A phenylalanine, set among isoleucines and valines on a strand, marks this site on the DUF4252 domain-containing protein from Flavobacterium. The binder is a 70-residue miniprotein with two helices.

Target: MKNIIALSLALFLVSCGVKTPYAAFKKENKEQVAVSFGASRFLVKTIVGKKEFESLNSQVSGIKKFHILVSKPNPELLKENFKVFLKENDFEEIFQVNNVKDKVRIYSFEKGEDLKELLIEIENDSEIVLLKVQGDLKINDLGSLTAFNDLK

Starting binder: DASIVVVIISIISIIIAVLTAIIRKSGGKGGDELAKLIRRLRRVQPILADNAPTLSERFRRRLERRRERS

Structure prediction before any mutation:
């Protein structure tokens, strides 16, 4: 029952608002998507607990939403459309790392000097996984050390 | 800087925790696909950690470009 209310609210918001470019990308490629869902910061904090969420918050603050997408096998059209989505929405690749089985790419979207989104692409021979976080992201390098030392 | 790598690893850890909770609430049914995803995410974390110096350097250059434009 609790998840039905949250799902209903999320669907209502999508129905009333302009479709985001990421939502449009997902809709265009729904036949090649196996799993897709999103969760607000509040829902994630409730699920994992305050301590675990604050541990994340000490490294990066300002996350408002989390998104997970897992493709079906051999999602060649989805992969092609994802490249178009990244270019059209000014995502910039921060880095790429590989091993034998997996390719991992990290992308960012910035508005002015503000980091708004991070997108993690994990690809193997058959499938891709997209993990996205969005909000007003701030990475807390020195702030984390300062907060730890000055904590009251 | 190593902090961007820690951020990405921390985001993945939170997602793993959420997926684990979803599997537990479903009573384990339908969880095989999510369990595969969790294993895949756990495999990615050391890949990121092993490459932390290179990734940190790219992120640091990015911050420097922002300062030069401001």
């Amino acid at each position: 029952m609790k998840n039905i209310i949250a799902l209903s609210l999320a669907l209502f918001l999508v129905s009333c608002g302009v479709k985001t470019p990421y939502a449009a990308f997902k809709k265009e490629n729904k036949e090649q998507v196996a799993v897709s869902f999103g969760a607000s910061r509040f829902l994630v904090k409730t699920i994992v607990g305050k301590k675990e969420f604050e541990s994340l918050n000490s490294q990066v603050s300002g996350i408002k939403k989390f998104h997970i997408l897992v493709s079906k096998p051999n999602p060649e059209l989805l992969k092609e459309n994802f490249k178009v989505f990244l270019k059209e929405n000014d995502f910039e690749e921060i880095f790429q790392v590989n091993n034998v089985k997996d390719k991992v790419r990290i992308y960012s979207f910035e508005k002015g000097e503000d980091l708004k989104e991070l997108l993690i692409e994990i690809e193997n021979d058959s499938e891709i996984v997209l993990l996205k976080v969005q909000g007003d992201l701030k990475i807390n390098d020195l702030g984390s050390l300062t907060a730890f030392n000055d904590l009251k | 800087d190593a902090s961007i790598v820690v951020v990405i690893i921390s985001i993945i850890s939170i997602i793993i925790a959420v997926l684990t909770a979803i599997i537990r609430k479903s009573g384990g049914k339908g969880g095989d696909e999510l369990a595969k995803l969790i294993r895949r995410l756990r495999r990615v974390q050391p890949i990121l950690a092993d490459n932390a110096p290179t990734l940190s350097e790219r992120f640091r250059r990015r911050l420097e470009r922002r300062r030069e434009r401001s």

All structures and outcomes here come from computation, not measurement.

That phenylalanine is the target's F95. The binder's first helix lies between the target's helices and strands, while its second crosses the strands toward the acidic E92 and E110. Mutations are always in the binder. Each design is built from and compared with the reference, the best design so far, initially the starting binder.

The first design changes S to V at position 10, I to Q at 14 and R to M at 62. S10 grazes target L56 and Q59, I14 packs against target E52, L56 and F66, and R62 forms salt bridges with target E92 and E110. The design is predicted to bind much like the reference. In a shifted pose, V10 meets target Q59 and V60, Q14 hydrogen-bonds to the target backbone at L56, and M62 lies on target E92, I94 and E110. Gains and losses may cancel.

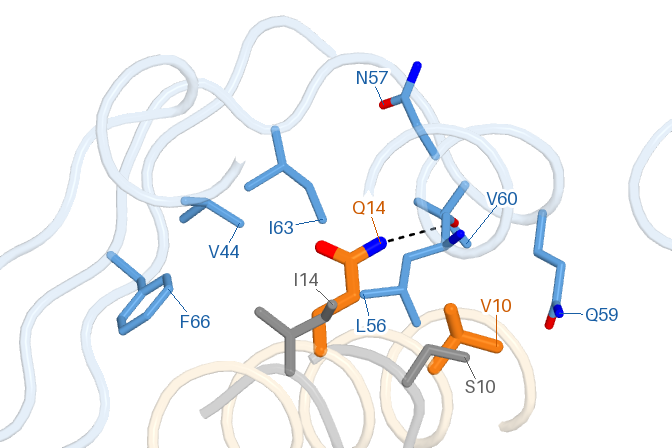
I to Q at 14 and S to V at 10 near target L56, Q59 and V60, with old side chains gray, new ones orange and target residues blue. In every panel, a dashed line is a polar contact in that particular model; only those that persist from model to model count as bonds in the text.

Next comes L to V at position 55, where leucine rests on target F95 and V97. The modeled complex suggests essentially unchanged binding. The pose moves, V55 finds target L145, and binder P53 covers F95, perhaps compensating.

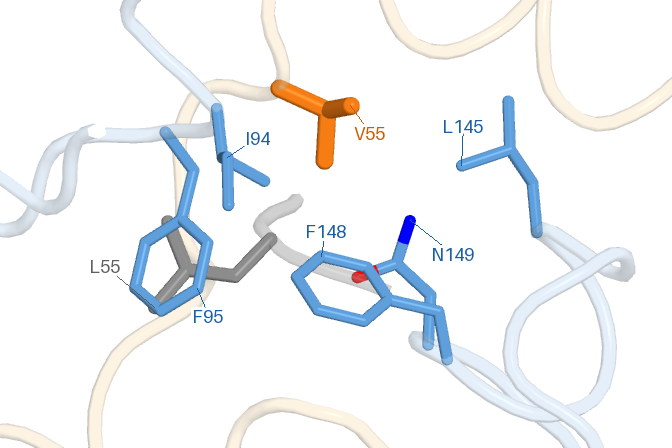
L to V at 55 with target I94, F95 and L145, the old binder laid onto the new pose.

Another design changes I to K at position 9, R to K at 40 and L to F at 41. I9 has no steady partner, R40 pairs with target E127, and L41 brushes target I122 and L131. Together they seem not to matter for predicted binding. K9 stays free, K40 pairs with target D125 and E127, and F41 reaches target I68, I122, V129 and L131, but the pose shifts and binder L19 leaves target F37.

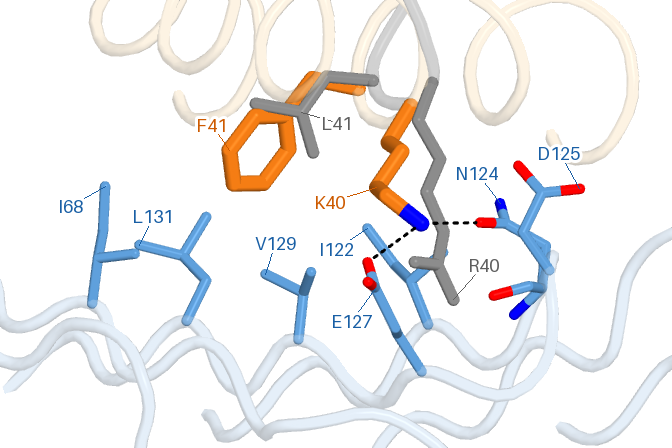
R to K at 40 and L to F at 41 with target I68, I122, D125, E127 and L131.

L to Q at position 48 comes with L to K at 55 and R to F at 66. L48 lightly touches target F95, V97 and V104, L55 covers F95 and V97, and R66 pairs with target E110. This binder is predicted to bind far more loosely. No reliable pose emerges. Polar groups facing a hydrophobic strand are a plausible cause, though no mutation is isolated.

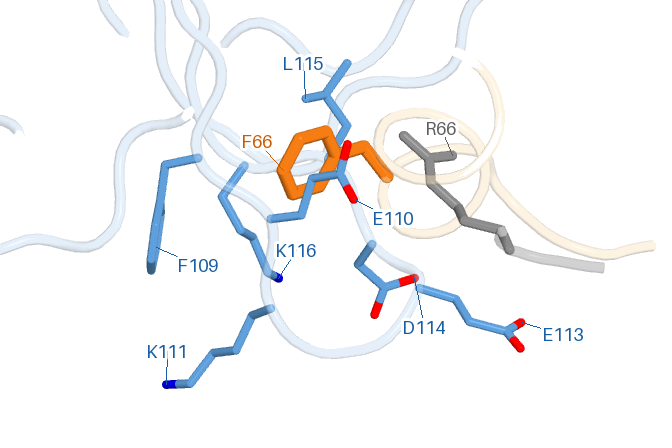
R to F at 66 near target E110, K111 and E113, the variant laid onto the earlier pose.

The next design makes I to V at position 14, E to D at 33 and L to F at 37. I14 contacts target E52, L56 and F66, E33 has no steady partner, and L37 sits on target V70 and V129. The model suggests looser binding. V14 retains only L56, D33 stays free, and F37 adds target I68. The valine may be too short, or the ring too bulky.

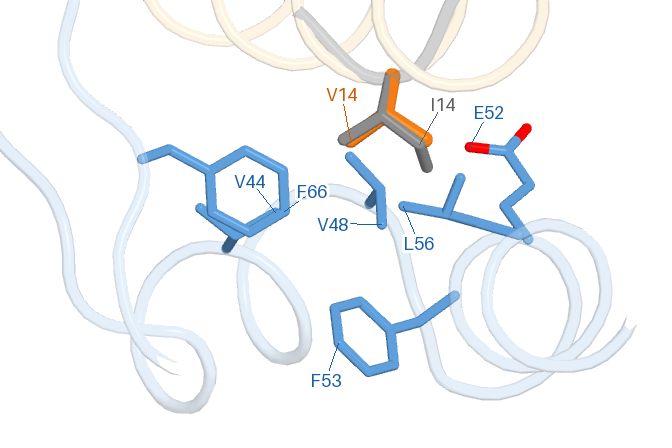
I to V at 14 with target E52, L56 and F66.

E to D at position 33, the unpartnered glutamate, is then made alone. It seems immaterial to predicted binding. Aspartate also finds no partner, so the preceding loss probably stems from position 14 or 37.

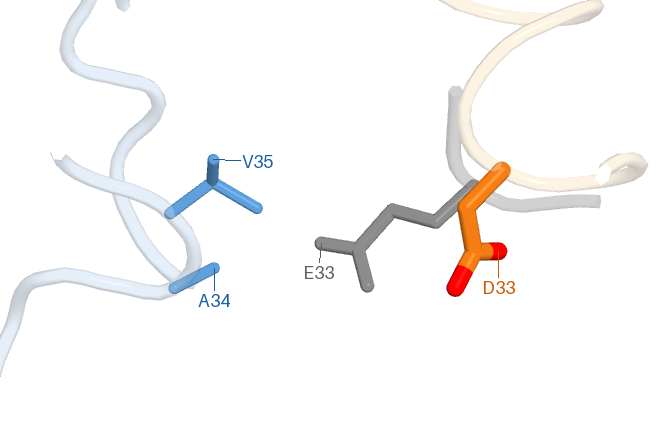
E to D at 33 with target A34 and V35.

R to H at position 66 replaces an arginine paired with target E110. Predicted binding matches the reference. H66 makes no lasting contact, so this salt bridge appears dispensable.

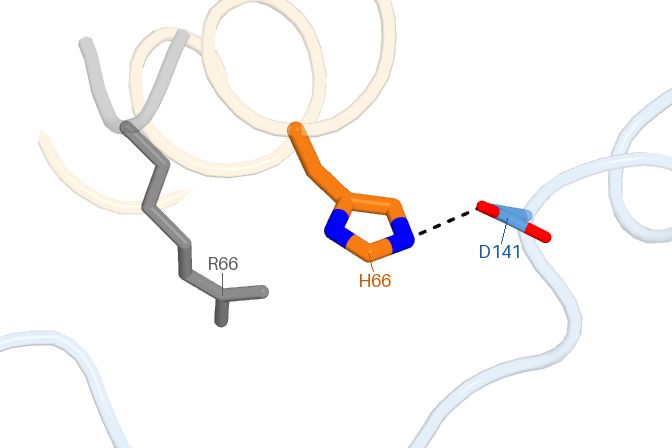
R to H at 66 with target D141, the old binder laid onto the new pose.

I to Q at position 14 and R to M at 62 return, now with R to N at 58. I14 contacts target E52, L56 and F66, R62 pairs with target E92 and E110, and R58 skims target I94 and Q96. The modeled complex suggests tighter binding, and all three mutations enter the reference. Q14 packs among target V44, F53, L56 and F66 and hydrogen-bonds to the backbone of E52. M62 lies on target I94 and E110, and N58 hydrogen-bonds to the backbone of I94. Short amides suit exposed strand backbone, and the first design lacks N58, which hints at its value. That design also mutates position 10, however, so credit remains uncertain.

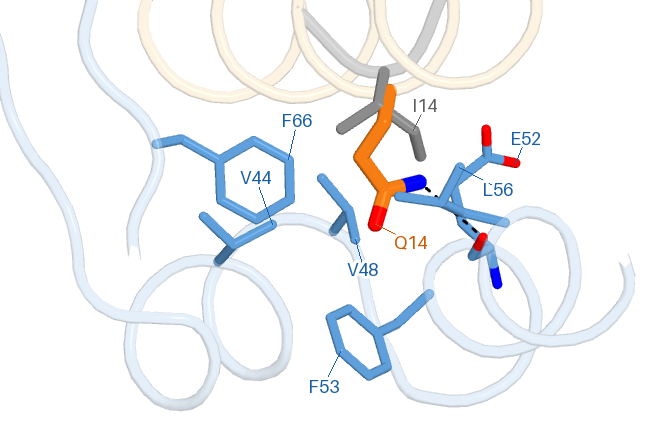
I to Q at 14 with target V44, E52, F53, L56 and F66.

The following design changes I to W at position 8, L to F at 48 and T to D at 54. I8 touches target I106 and I120, while L48 and T54 rest on target F95. The set seems to hurt predicted binding badly. W8 adds target L118 and F48 adds target V104 and I106, but D54 nearly leaves F95, and binder I12, L55 and M62 lose contacts. The rings may wedge the helices away, or the charge may suit F95 poorly.

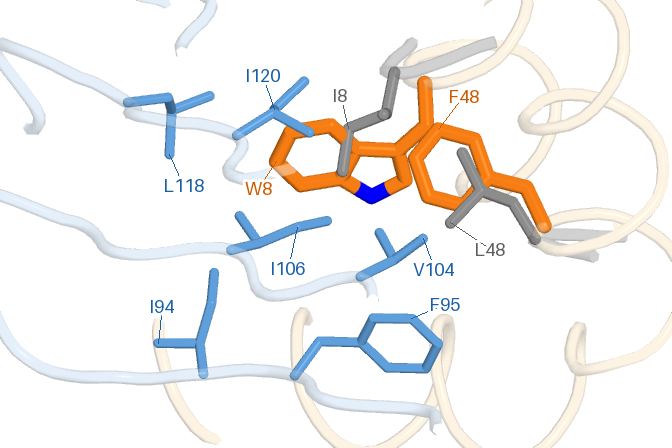
I to W at 8 and L to F at 48 with target F95, V104, I106, L118 and I120.

R to F at position 43 accompanies V to A at 44 and L to M at 55. R43 pairs with target D102, V44 sits on target V104 and I122, and L55 on target I94, F95 and I106. Predicted binding is far looser. F43 touches D102 without a salt bridge, A44 keeps only I122, and M55 merely grazes I94 and F95. Thinner packing and lost charge pairing may both contribute.

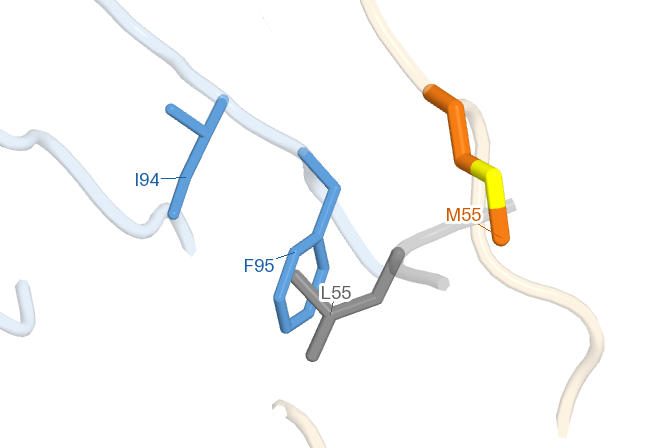
L to M at 55 with target I94 and F95, the old binder laid onto the new pose.

Next are L to V at position 19, L to E at 37 and V to K at 44. L19 brushes target I68, L37 covers target V70 and V129, and V44 covers target V104 and I122. The model suggests a severe loss of binding. It yields no dependable pose, probably because charges are costly to bury against these nonpolar strands.

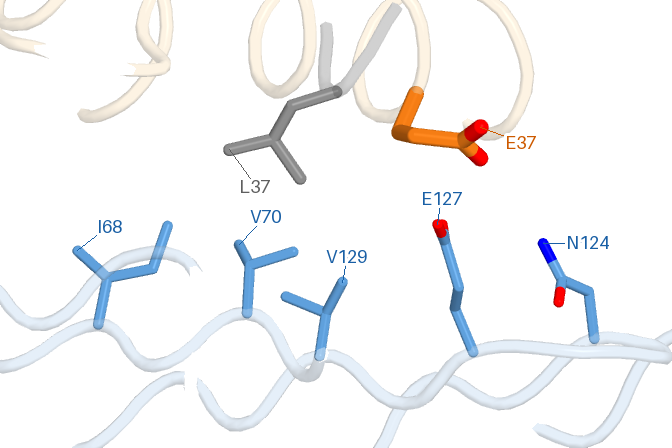
L to E at 37 with target I68, V70, E127 and V129.

Another design makes I to E at position 4, Q to H at 14 and A to S at 17. I4 skims target L118 and I139, Q14 nestles among target V44, F53, L56 and F66, and A17 touches target V48 and E52. These seem to hurt predicted binding. E4 has no partner, S17 meets L56, and H14 touches only L56 and target I63, without glutamine's backbone hydrogen bond. A rigid ring may fit this pocket less well, though the mutations are not separated.

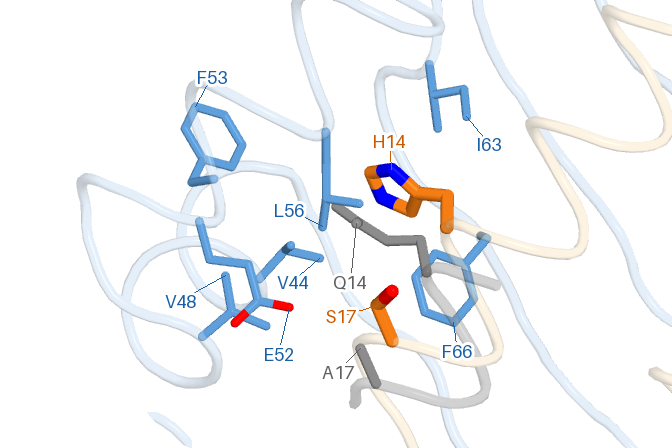
Q to H at 14 and A to S at 17 with target V48, E52, L56 and I63.

L to F at position 37 recurs with R to N at 40 and M to R at 62. L37 lies on target V70 and V129, R40 pairs with target E127, and M62 contacts target I94 and E110. The design is predicted to bind more loosely. The pose shifts, F37 leaves V70 for target I68, L130 and L131, and N40 forms no salt bridge, although R62 regains its bridges to target E92 and E110. Both designs carrying F37 fare worse, casting suspicion on its bulk.

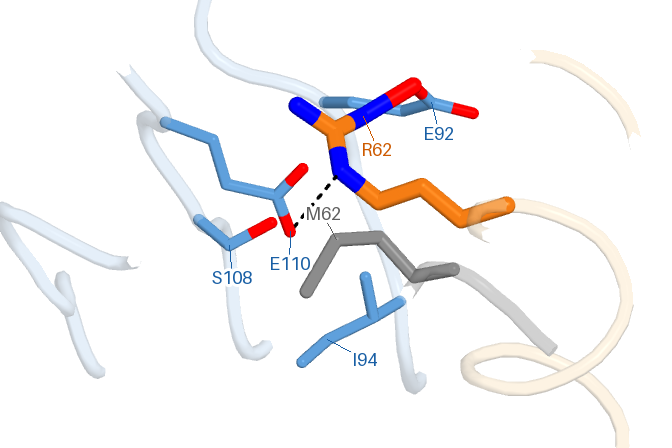
M to R at 62 with target E92, I94, S108 and E110.

D to A at position 1 alters a terminal residue with no steady partner. The modeled complex suggests no real change in binding. A1 only brushes target L142 and L145, probably too lightly to count.

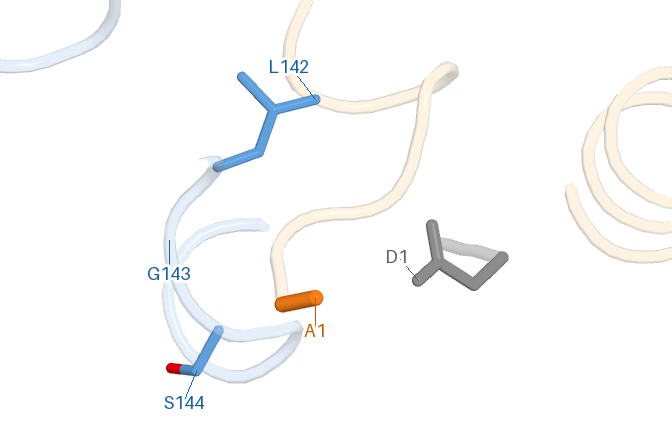
D to A at 1 with target L142, G143 and S144, the old binder laid onto the new pose.

A to F at position 21 enlarges a residue grazing target I47. It seems not to matter for predicted binding. F21 packs against I47, but a ring at this rim may stay largely exposed.

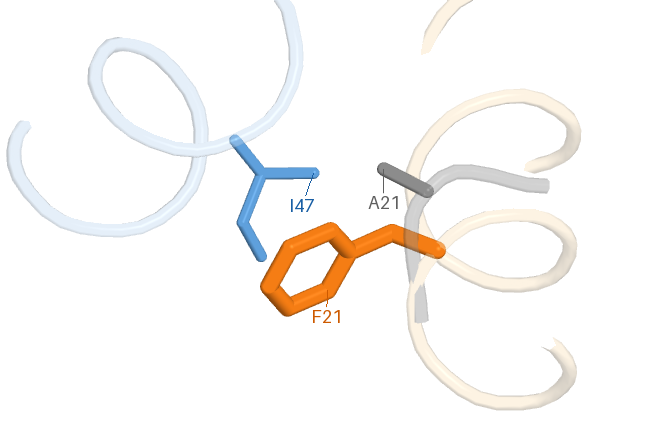
A to F at 21 with target I47.

F to Y at position 59 adds a hydroxyl to a ring resting on target I139. This binder is predicted to bind more tightly and becomes the reference. Y59 packs against target I94 and E110 and hydrogen-bonds to E110. Tyrosine probably suits this boundary by offering a ring to the isoleucine and a donor to the carboxylate.

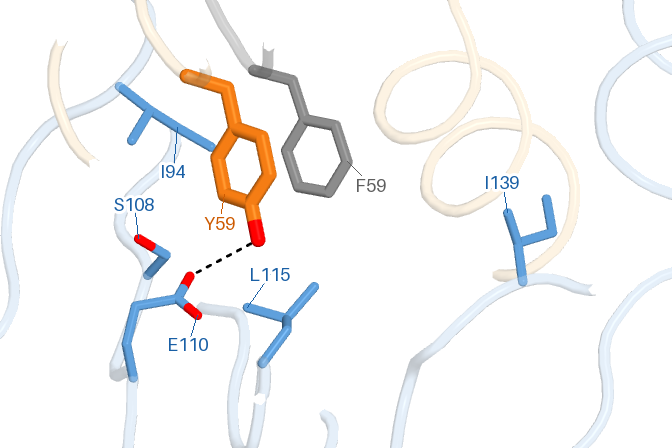
F to Y at 59 with target I94, E110 and I139.

V to L at position 6 lengthens a side chain on target S144 and F148. The model suggests unchanged binding. L6 contacts target I139 instead, apparently an even trade.

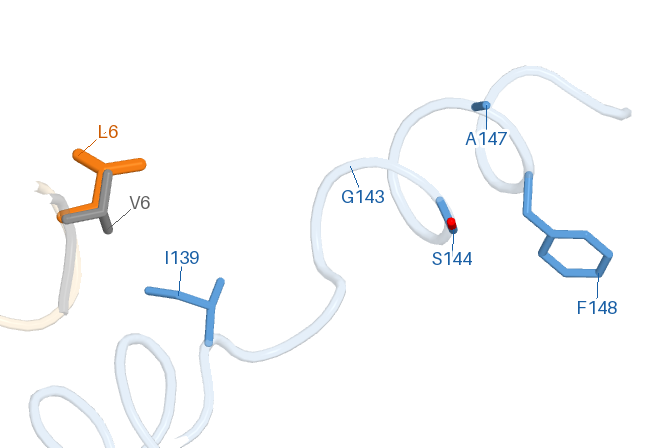
V to L at 6 with target I139, S144 and F148.

A to M at position 2 joins S to N at 3 and R to K at 40. A2 is free, S3 skims target I139, and R40 pairs with target E127 and hydrogen-bonds to the target backbone. Predicted binding seems unaffected. M2 and N3 add nothing, while K40 keeps the salt bridge, suggesting that either cation serves.

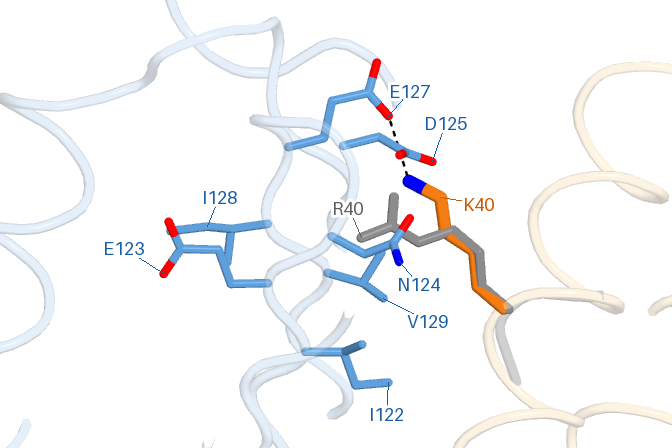
R to K at 40 with target I122, N124 and E127.

V to L at position 6 returns with I to K at 9 and A to L at 17. V6 touches target S144 and F148, I9 target L151, and A17 target L56. The design is predicted to bind like the reference. L6 meets target L145, K9 loses contact, and L17 stays on L56, so these positions appear permissive.

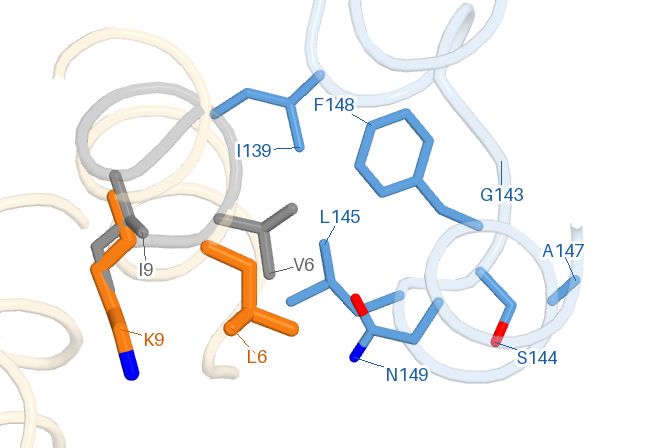
V to L at 6 and I to K at 9 with target S144, L145 and F148.

The best design overall, with a confidently modeled interface and better predicted binding than the start, carries I to Q at position 14, R to N at 58, F to Y at 59 and R to M at 62.

Final binder: DASIVVVIISIISQIIAVLTAIIRKSGGKGGDELAKLIRRLRRVQPILADNAPTLSENYRRMLERRRERS

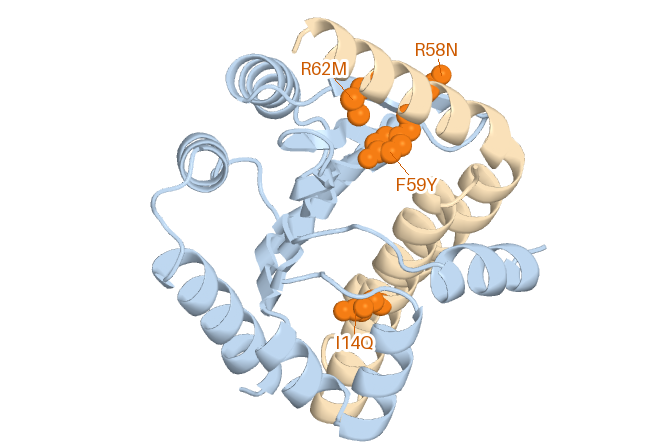
The final complex, target pale blue and binder pale orange, with side chains that differ from the start as orange spheres.

The predictions favor medium-sized aliphatic side chains against this target's hydrophobic strands: binder I8 on target I106, I15 on target F66, I68 and L131, L37 on target V70 and V129, V44 on target V104 and I122, and L48 and L55 on target F95. Around that core, they favor tyrosine at binder position 59 for target I94 and E110, the one gain traced to a single mutation. Binder Q14, N58 and M62 are favored as a set, and the better designs keep cations at 40 and 43 for target E127 and D102.

Binder positions 1, 6, 9, 21, 33 and 66 tolerate the changes tried. On the evidence of combined mutations, the things to avoid are charged or polar groups at 37, 44, 48 and 55, aromatic bulk at 8, 37 and 48, and alanine at 44.